# Shaping a minibinder's interface with a HigA antidote protein

The target is a HigA family addiction module antidote protein from Sphingomonadales, the antitoxin half of a bacterial toxin–antitoxin pair.

Target sequence: MSKSSTITDRSDWLHIPHAGELLVSEFMEPLQLDTSALAKSIEVDQARLQALIDGSKRVDGELDLRLTRYFRLSEGFFLRLQASAELRTAKRALNGELDRIQPRAA

Its binding site is mostly helical, combining nonpolar side chains with charged ones and a few loop residues. The binder, an 82-residue miniprotein, meets it with helices 1 and 3.

Starting binder sequence: PTMEEKEQAFKKAVREALVLVNEARTVEQVEAIFKGIEAVFLDTVRIFQDNGNMKLKRKAQDPFDMAIIQDAEAKKQKLRNQ

Predicted complex (target, then binder):
Amino acid sequence: MSKSSTITDRSDWLHIPHAGELLVSEFMEPLQLDTSALAKSIEVDQARLQALIDGSKRVDGELDLRLTRYFRLSEGFFLRLQASAELRTAKRALNGELDRIQPRAA
Amino acid sequence: PTMEEKEQAFKKAVREALVLVNEARTVEQVEAIFKGIEAVFLDTVRIFQDNGNMKLKRKAQDPFDMAIIQDAEAKKQKLRNQ
């Protein structure tokens, strides 16, 4: 995973949160849920949930369905957050390289 | 209210709206929910733009902030196909 040029060349670039960070900042903290309580409520191993929070594992379909059921969100919500974060991170790392690819004519 | 307080109020409104959009039963309900959030968002953006803060513009591209737009459009499409 490249991170180099984000980097310091563009002082106004912000950190792009991954799905686990968003789970914590936008749901768990405002609702006063710690990792243990949430893991119990959605019937997953606490270590699995912690891995999402730490960013060491990605959200998968099962975890998305458990989380969206619990928080009453549309199915796929956390998968979509993950995809958005990954795409934005990759686009930043590519740093304009896509301009050399000619879109196929419709 | 501080910029942080306005940001937190907006995020709370977005979180609550996501639940309401998921539970909505008509296109009109979805549109009303989104319009309410849009008003809060525009007020927040206007205040940050008056302070000359380009970082709000980039923060508003955050995946969480975009999720309400995506969910509302998907829900409206689903309801139209009923």

On the target, L22, F27, P30, F77 and L81 offer hydrophobic surface, while E26, R72, R80 and R88 supply charge. All structures and effects on binding described here are predicted by computation, not measured in a laboratory. Each design makes one substitution in the best design so far.

## Charged residues on helices 1 and 3

The first design, D62T in binder helix 3, ranks higher than the start. Both aspartate and threonine only graze target R88, but binder D71 gains a hydrogen bond to target S74 and packing against F77. The benefit may therefore be indirect, through how the helix sits. T62 is carried forward.

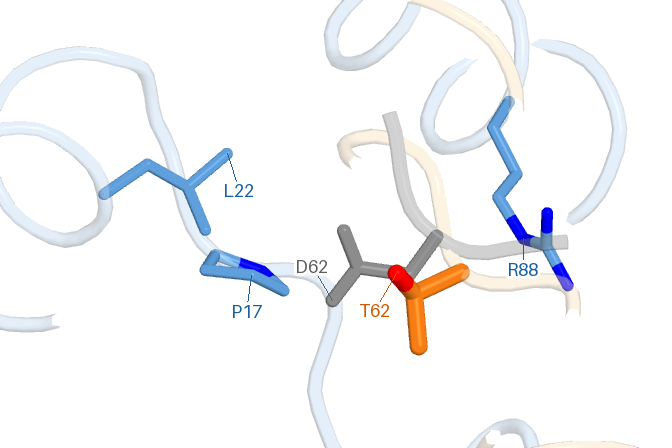
D62T near target P17, L22 and R88, with the old side chain gray, the new one orange and target residues blue. Here and below, any dashes link polar atoms that lie close in one sampled model; the text goes by what most predictions agree on, which may be fewer bonds.

D71R, further along helix 3, is expected to give a weaker binder. Aspartate forms a salt bridge with target R80 alongside its contacts with S74 and F77. Arginine finds no stable partner, and the binder sits differently, plausibly because two positive charges now repel. D71 stays.

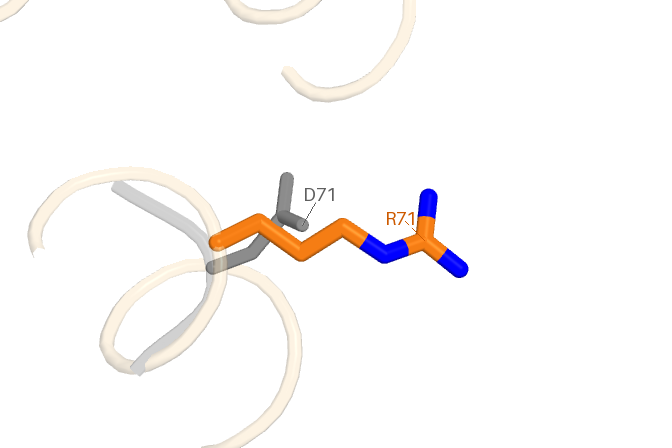
D71R, with the old binder overlaid on the new pose and no target residue near enough to draw.

In helix 1, K11Y comes out far behind in the prediction. Lysine hydrogen-bonds to the backbone of target S25 and lies against E26; with tyrosine, the binder cannot be placed reliably. A flexible, positive side chain probably suits this acidic spot better than a bulky ring, and K11 is retained.

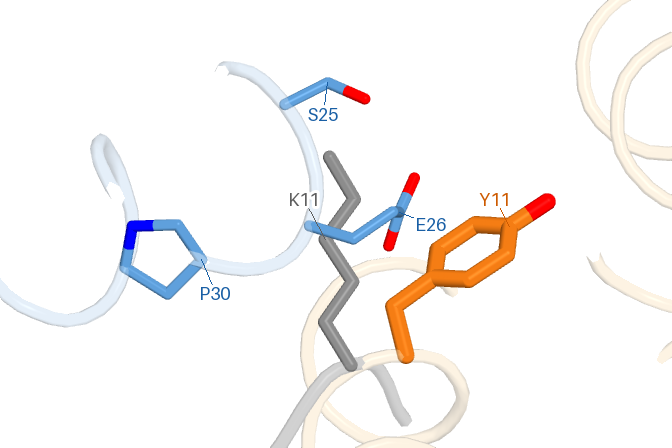
K11Y beside target S25, E26 and P30.

## Helix 3 and the hydrophobic patch

A67M is predicted to stabilize the complex. The small alanine touches target F77 and L81, and methionine keeps both while also reaching R80. Its long, pliable side chain likely fills the space better, outweighing a few contacts lost elsewhere, including binder K11's hydrogen bond. M67 joins the best design so far.

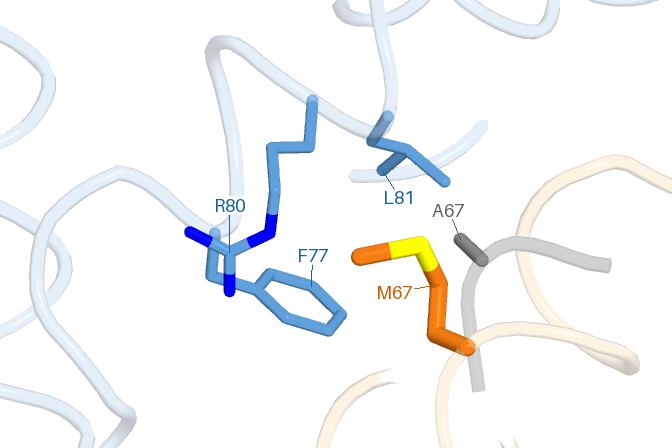
A67M with target F77, R80 and L81.

The design with F64A ranks far lower. Phenylalanine rests against target E26, F27 and F77, whereas alanine holds no lasting contact and the binder adopts another position. Removing the ring presumably takes away hydrophobic support for this arrangement, so F64 is kept.

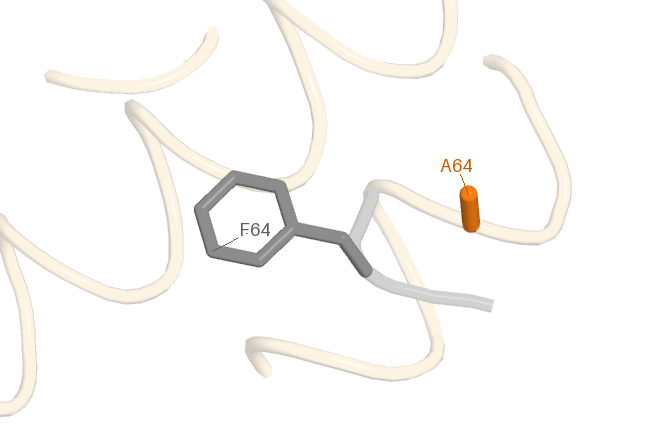
F64A, with the old binder superimposed on the new pose and no target residue within drawing range.

With P63V, the design is expected to be a much stronger binder. Proline contacts target L22, S84, A85 and R88; valine instead meets E26 as the binder shifts. Binder K11 regains its hydrogen bond to target S25 and binder R15 its contact with target L31, although backbone hydrogen bonds involving target L73 and R88 disappear. Valine restores the backbone NH that proline lacks and may let helix 3 settle more favorably, but so broad a rearrangement obscures the cause. V63 is carried forward.

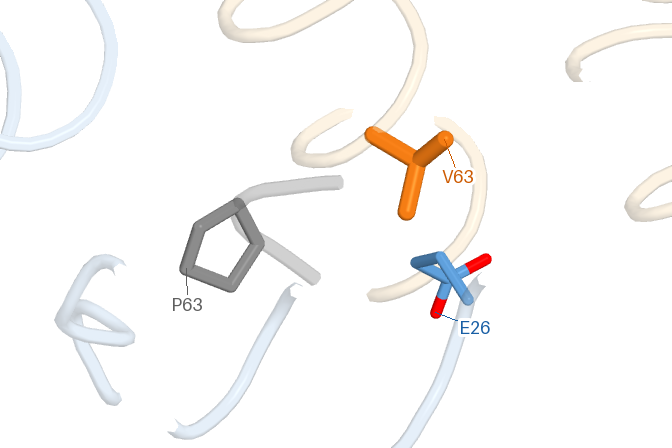
P63V next to target E26, with the old binder overlaid on the new pose.

## The edges of the interface

A74L, late in helix 3, leaves the ranking about the same. Either side chain lies against target R80, so the extra bulk finds no new partner, and binder Q70 loses its hydrogen bond to that residue's backbone. A74 remains.

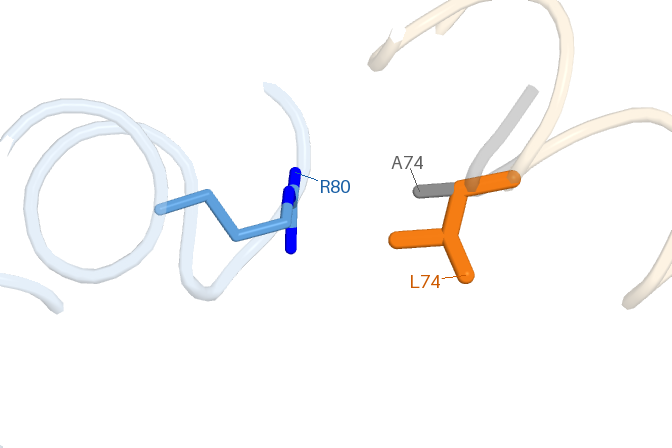
A74L beside target R80.

Toward the other end of that helix, R58V comes out level in the prediction. Valine touches target W13 just as arginine does, and binder M54 and K55 also come into contact with that tryptophan. The positive charge appears dispensable here, but the substitution is not adopted.

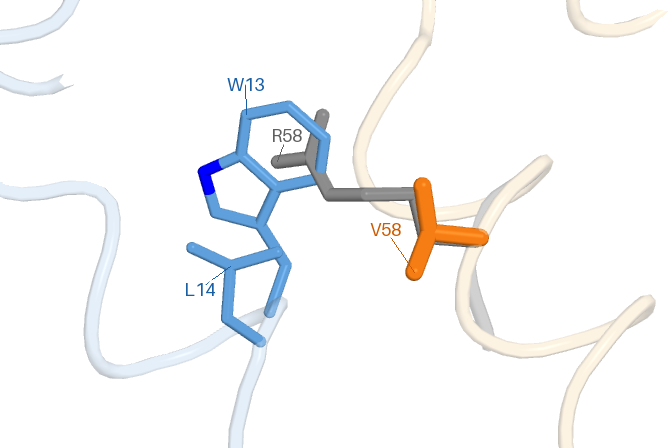
R58V near target W13 and L14.

Q8F, early in helix 1, has little predicted effect on the complex's stability. Glutamine only brushes target P30, while phenylalanine settles against it. Aromatic rings often pair well with proline, yet this contact seems to add little, and Q8 stays.

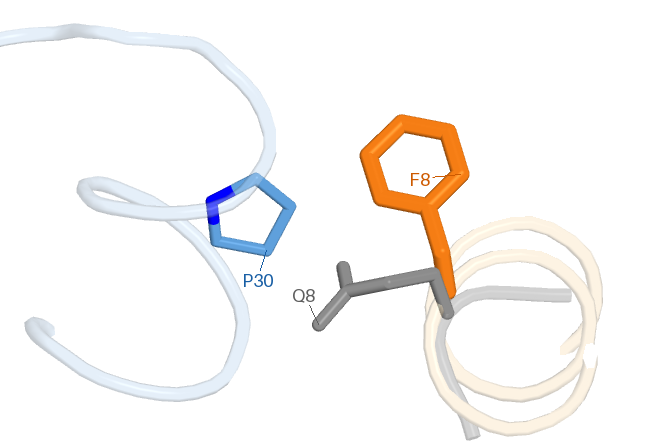
Q8F with target P30.

## Along the faces of both helices

R15P, within helix 1, is predicted to destabilize the complex. Arginine hydrogen-bonds to the backbone of target E26 and stretches across F27, P30 and L31. Proline keeps only the F27 contact, and binder K11 no longer lies against target E26. Lost reach and proline's tendency to distort helices could both contribute. R15 is retained.

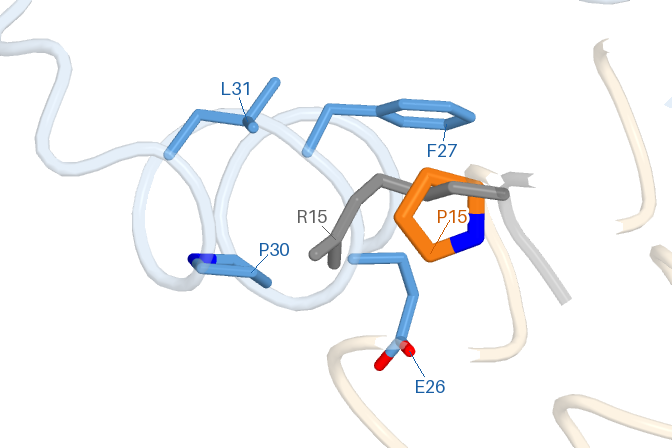
R15P among target E26, F27, P30 and L31.

One turn along, L18A ranks about even with the best design so far. Leucine nestles against target L73 and F77, which alanine scarcely reaches. The contacts do not explain why losing this packing costs so little. L18 stays.

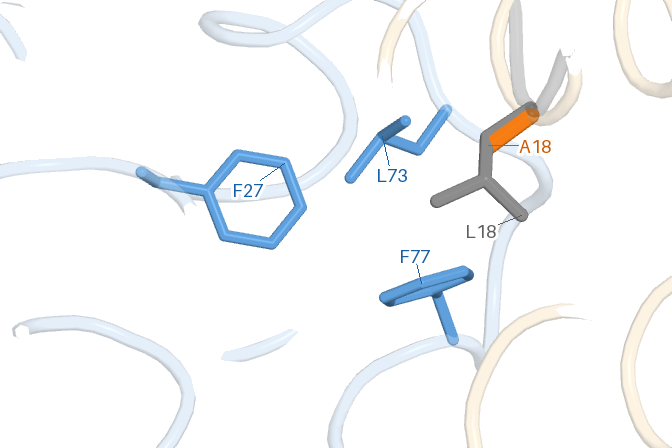
L18A facing target F27, L73 and F77.

Back in helix 3, R58A is expected to bind about as strongly as the best design so far. Alanine still touches target W13, while binder K55 gains both that contact and a salt bridge to target D12. As with valine, a neighbor may compensate for the shorter side chain. R58 remains.

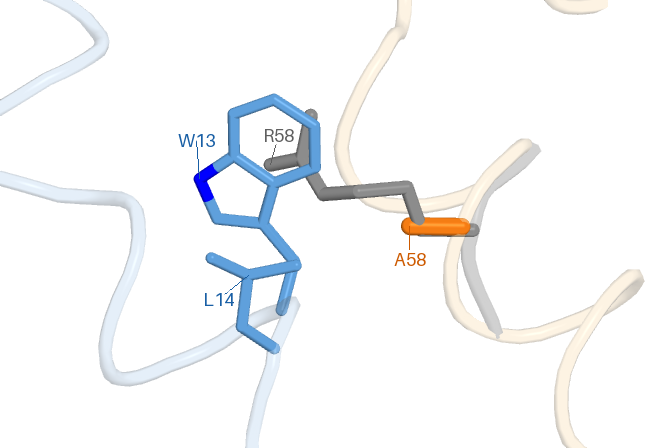
R58A beside target W13 and L14.

Q70G, also in helix 3, comes out neither ahead nor behind in the prediction. Glutamine hydrogen-bonds to target S84 and the backbone of R80, whereas glycine makes only glancing contact with R80. Those bonds may bring little net benefit, since polar groups give up bonds to water to form them. Q70 is kept.

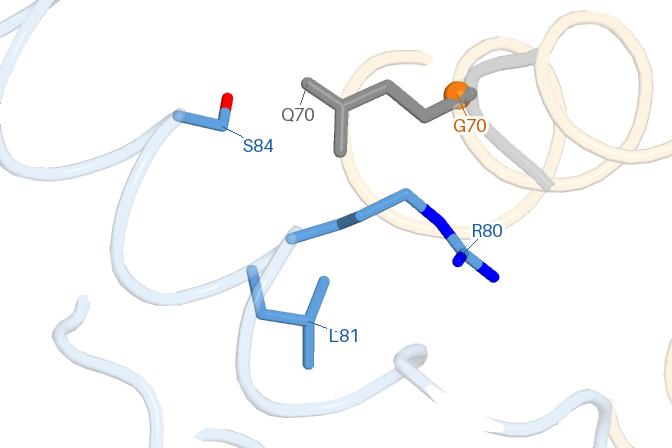
Q70G with target R80, L81 and S84.

The ranking hardly moves with V19I in helix 1. Valine and isoleucine both lean on target R72, and the added carbon reaches nothing new. These similar branched side chains look interchangeable, and V19 stays.

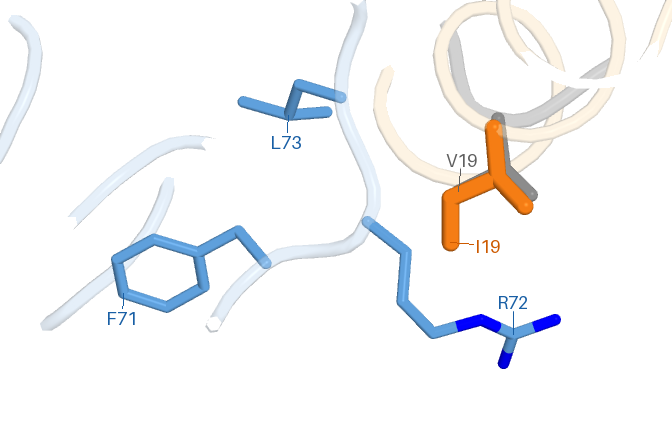
V19I near target F71, R72 and L73.

Q70I, in helix 3, is predicted to destabilize the complex greatly. Isoleucine loses glutamine's hydrogen bonds to target R80 and S84 and forms no persistent contact in their place. Because glycine gives up the same bonds without penalty, their loss alone cannot be the explanation. More likely, a bulky side chain branching close to the backbone does not fit here. Q70 is retained.

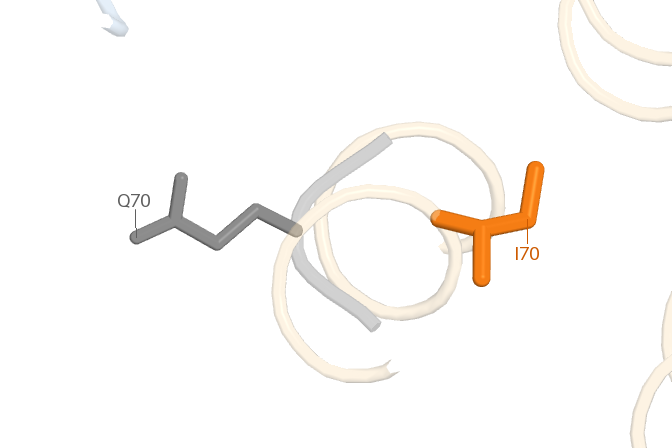
Q70I, with the old binder laid over the new pose and no target residue close enough to show.

## The rim near target R80, R88 and P30

The design carrying A74Q in helix 3 ranks roughly level. Glutamine contacts target R80, as alanine and leucine do, without adding a hydrogen bond. The position appears tolerant of both size and polarity, and A74 stays.

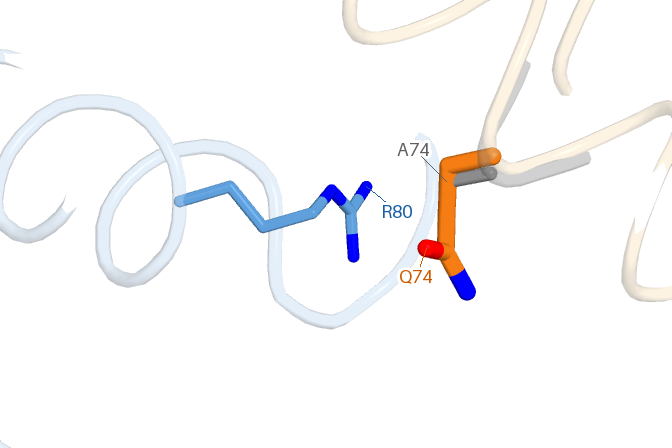
A74Q next to target R80.

D65L, in the same helix, leaves the expected binding strength essentially unchanged. Aspartate is at the limit of contact with target R88; leucine packs against it, but binder M66 stops doing so. One contact may simply replace another, and D65 is kept.

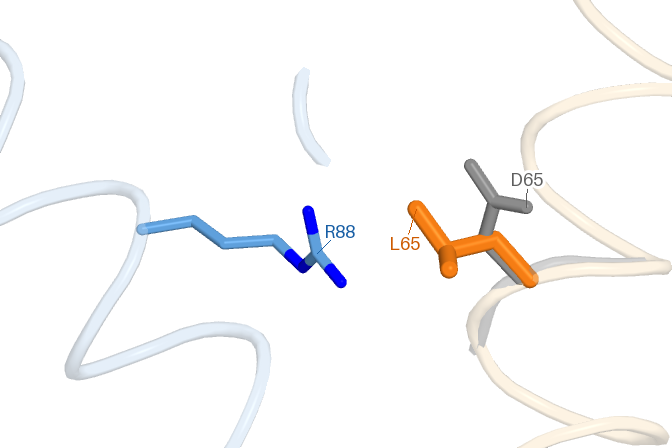
D65L beside target R88.

In helix 1, Q8M finishes about even in the prediction. Methionine lies against target P30, which glutamine only skims, while binder R15 loses its own contact there. As with phenylalanine, covering this proline from position 8 brings no evident advantage, so Q8 remains.

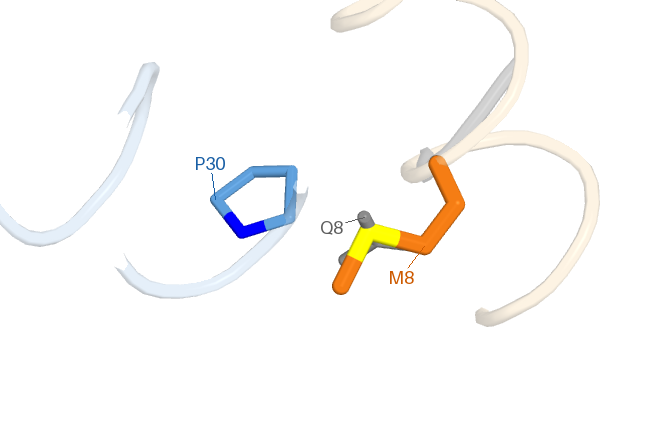
Q8M with target P30.

## What this target wants from a binder

The best design overall combines D62T, A67M and P63V. It ranks far higher than the start, and its interface is predicted with confidence.

Final binder sequence: PTMEEKEQAFKKAVREALVLVNEARTVEQVEAIFKGIEAVFLDTVRIFQDNGNMKLKRKAQTVFDMMIIQDAEAKKQKLRNQ

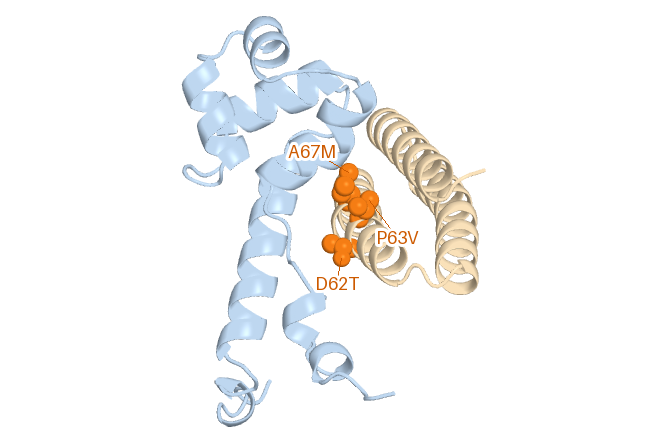
The final complex, with the target pale blue, the binder pale orange and the side chains from D62T, P63V and A67M as orange spheres.

On binder helix 3, the predictions favor a largely nonpolar center. Threonine at 62 meets target P17, valine at 63 meets target E26, and methionine at 67 now spans target E26, F27 and F77. Binder M66, never varied, covers target P17, L22, S84, A85 and R88. Phenylalanine is much preferred to alanine at binder position 64, although that comparison precedes the shift that accompanies P63V.

Around this center, they favor complementary charge and long reach: binder K11 pairs with target E26, binder D71 with target R80, and binder R15 links the target's E26 backbone to the nearby hydrophobic surface. Binder N22, also untested, hydrogen-bonds to the target loop at R72. Binder positions 8, 18, 19, 58, 65 and 74 accept the substitutions tried without clear gain.

The predictions argue against giving the binder tyrosine at 11, proline at 15, alanine at 64 or arginine at 71. At 70, they accept glutamine or glycine but strongly disfavor the branched bulk of isoleucine.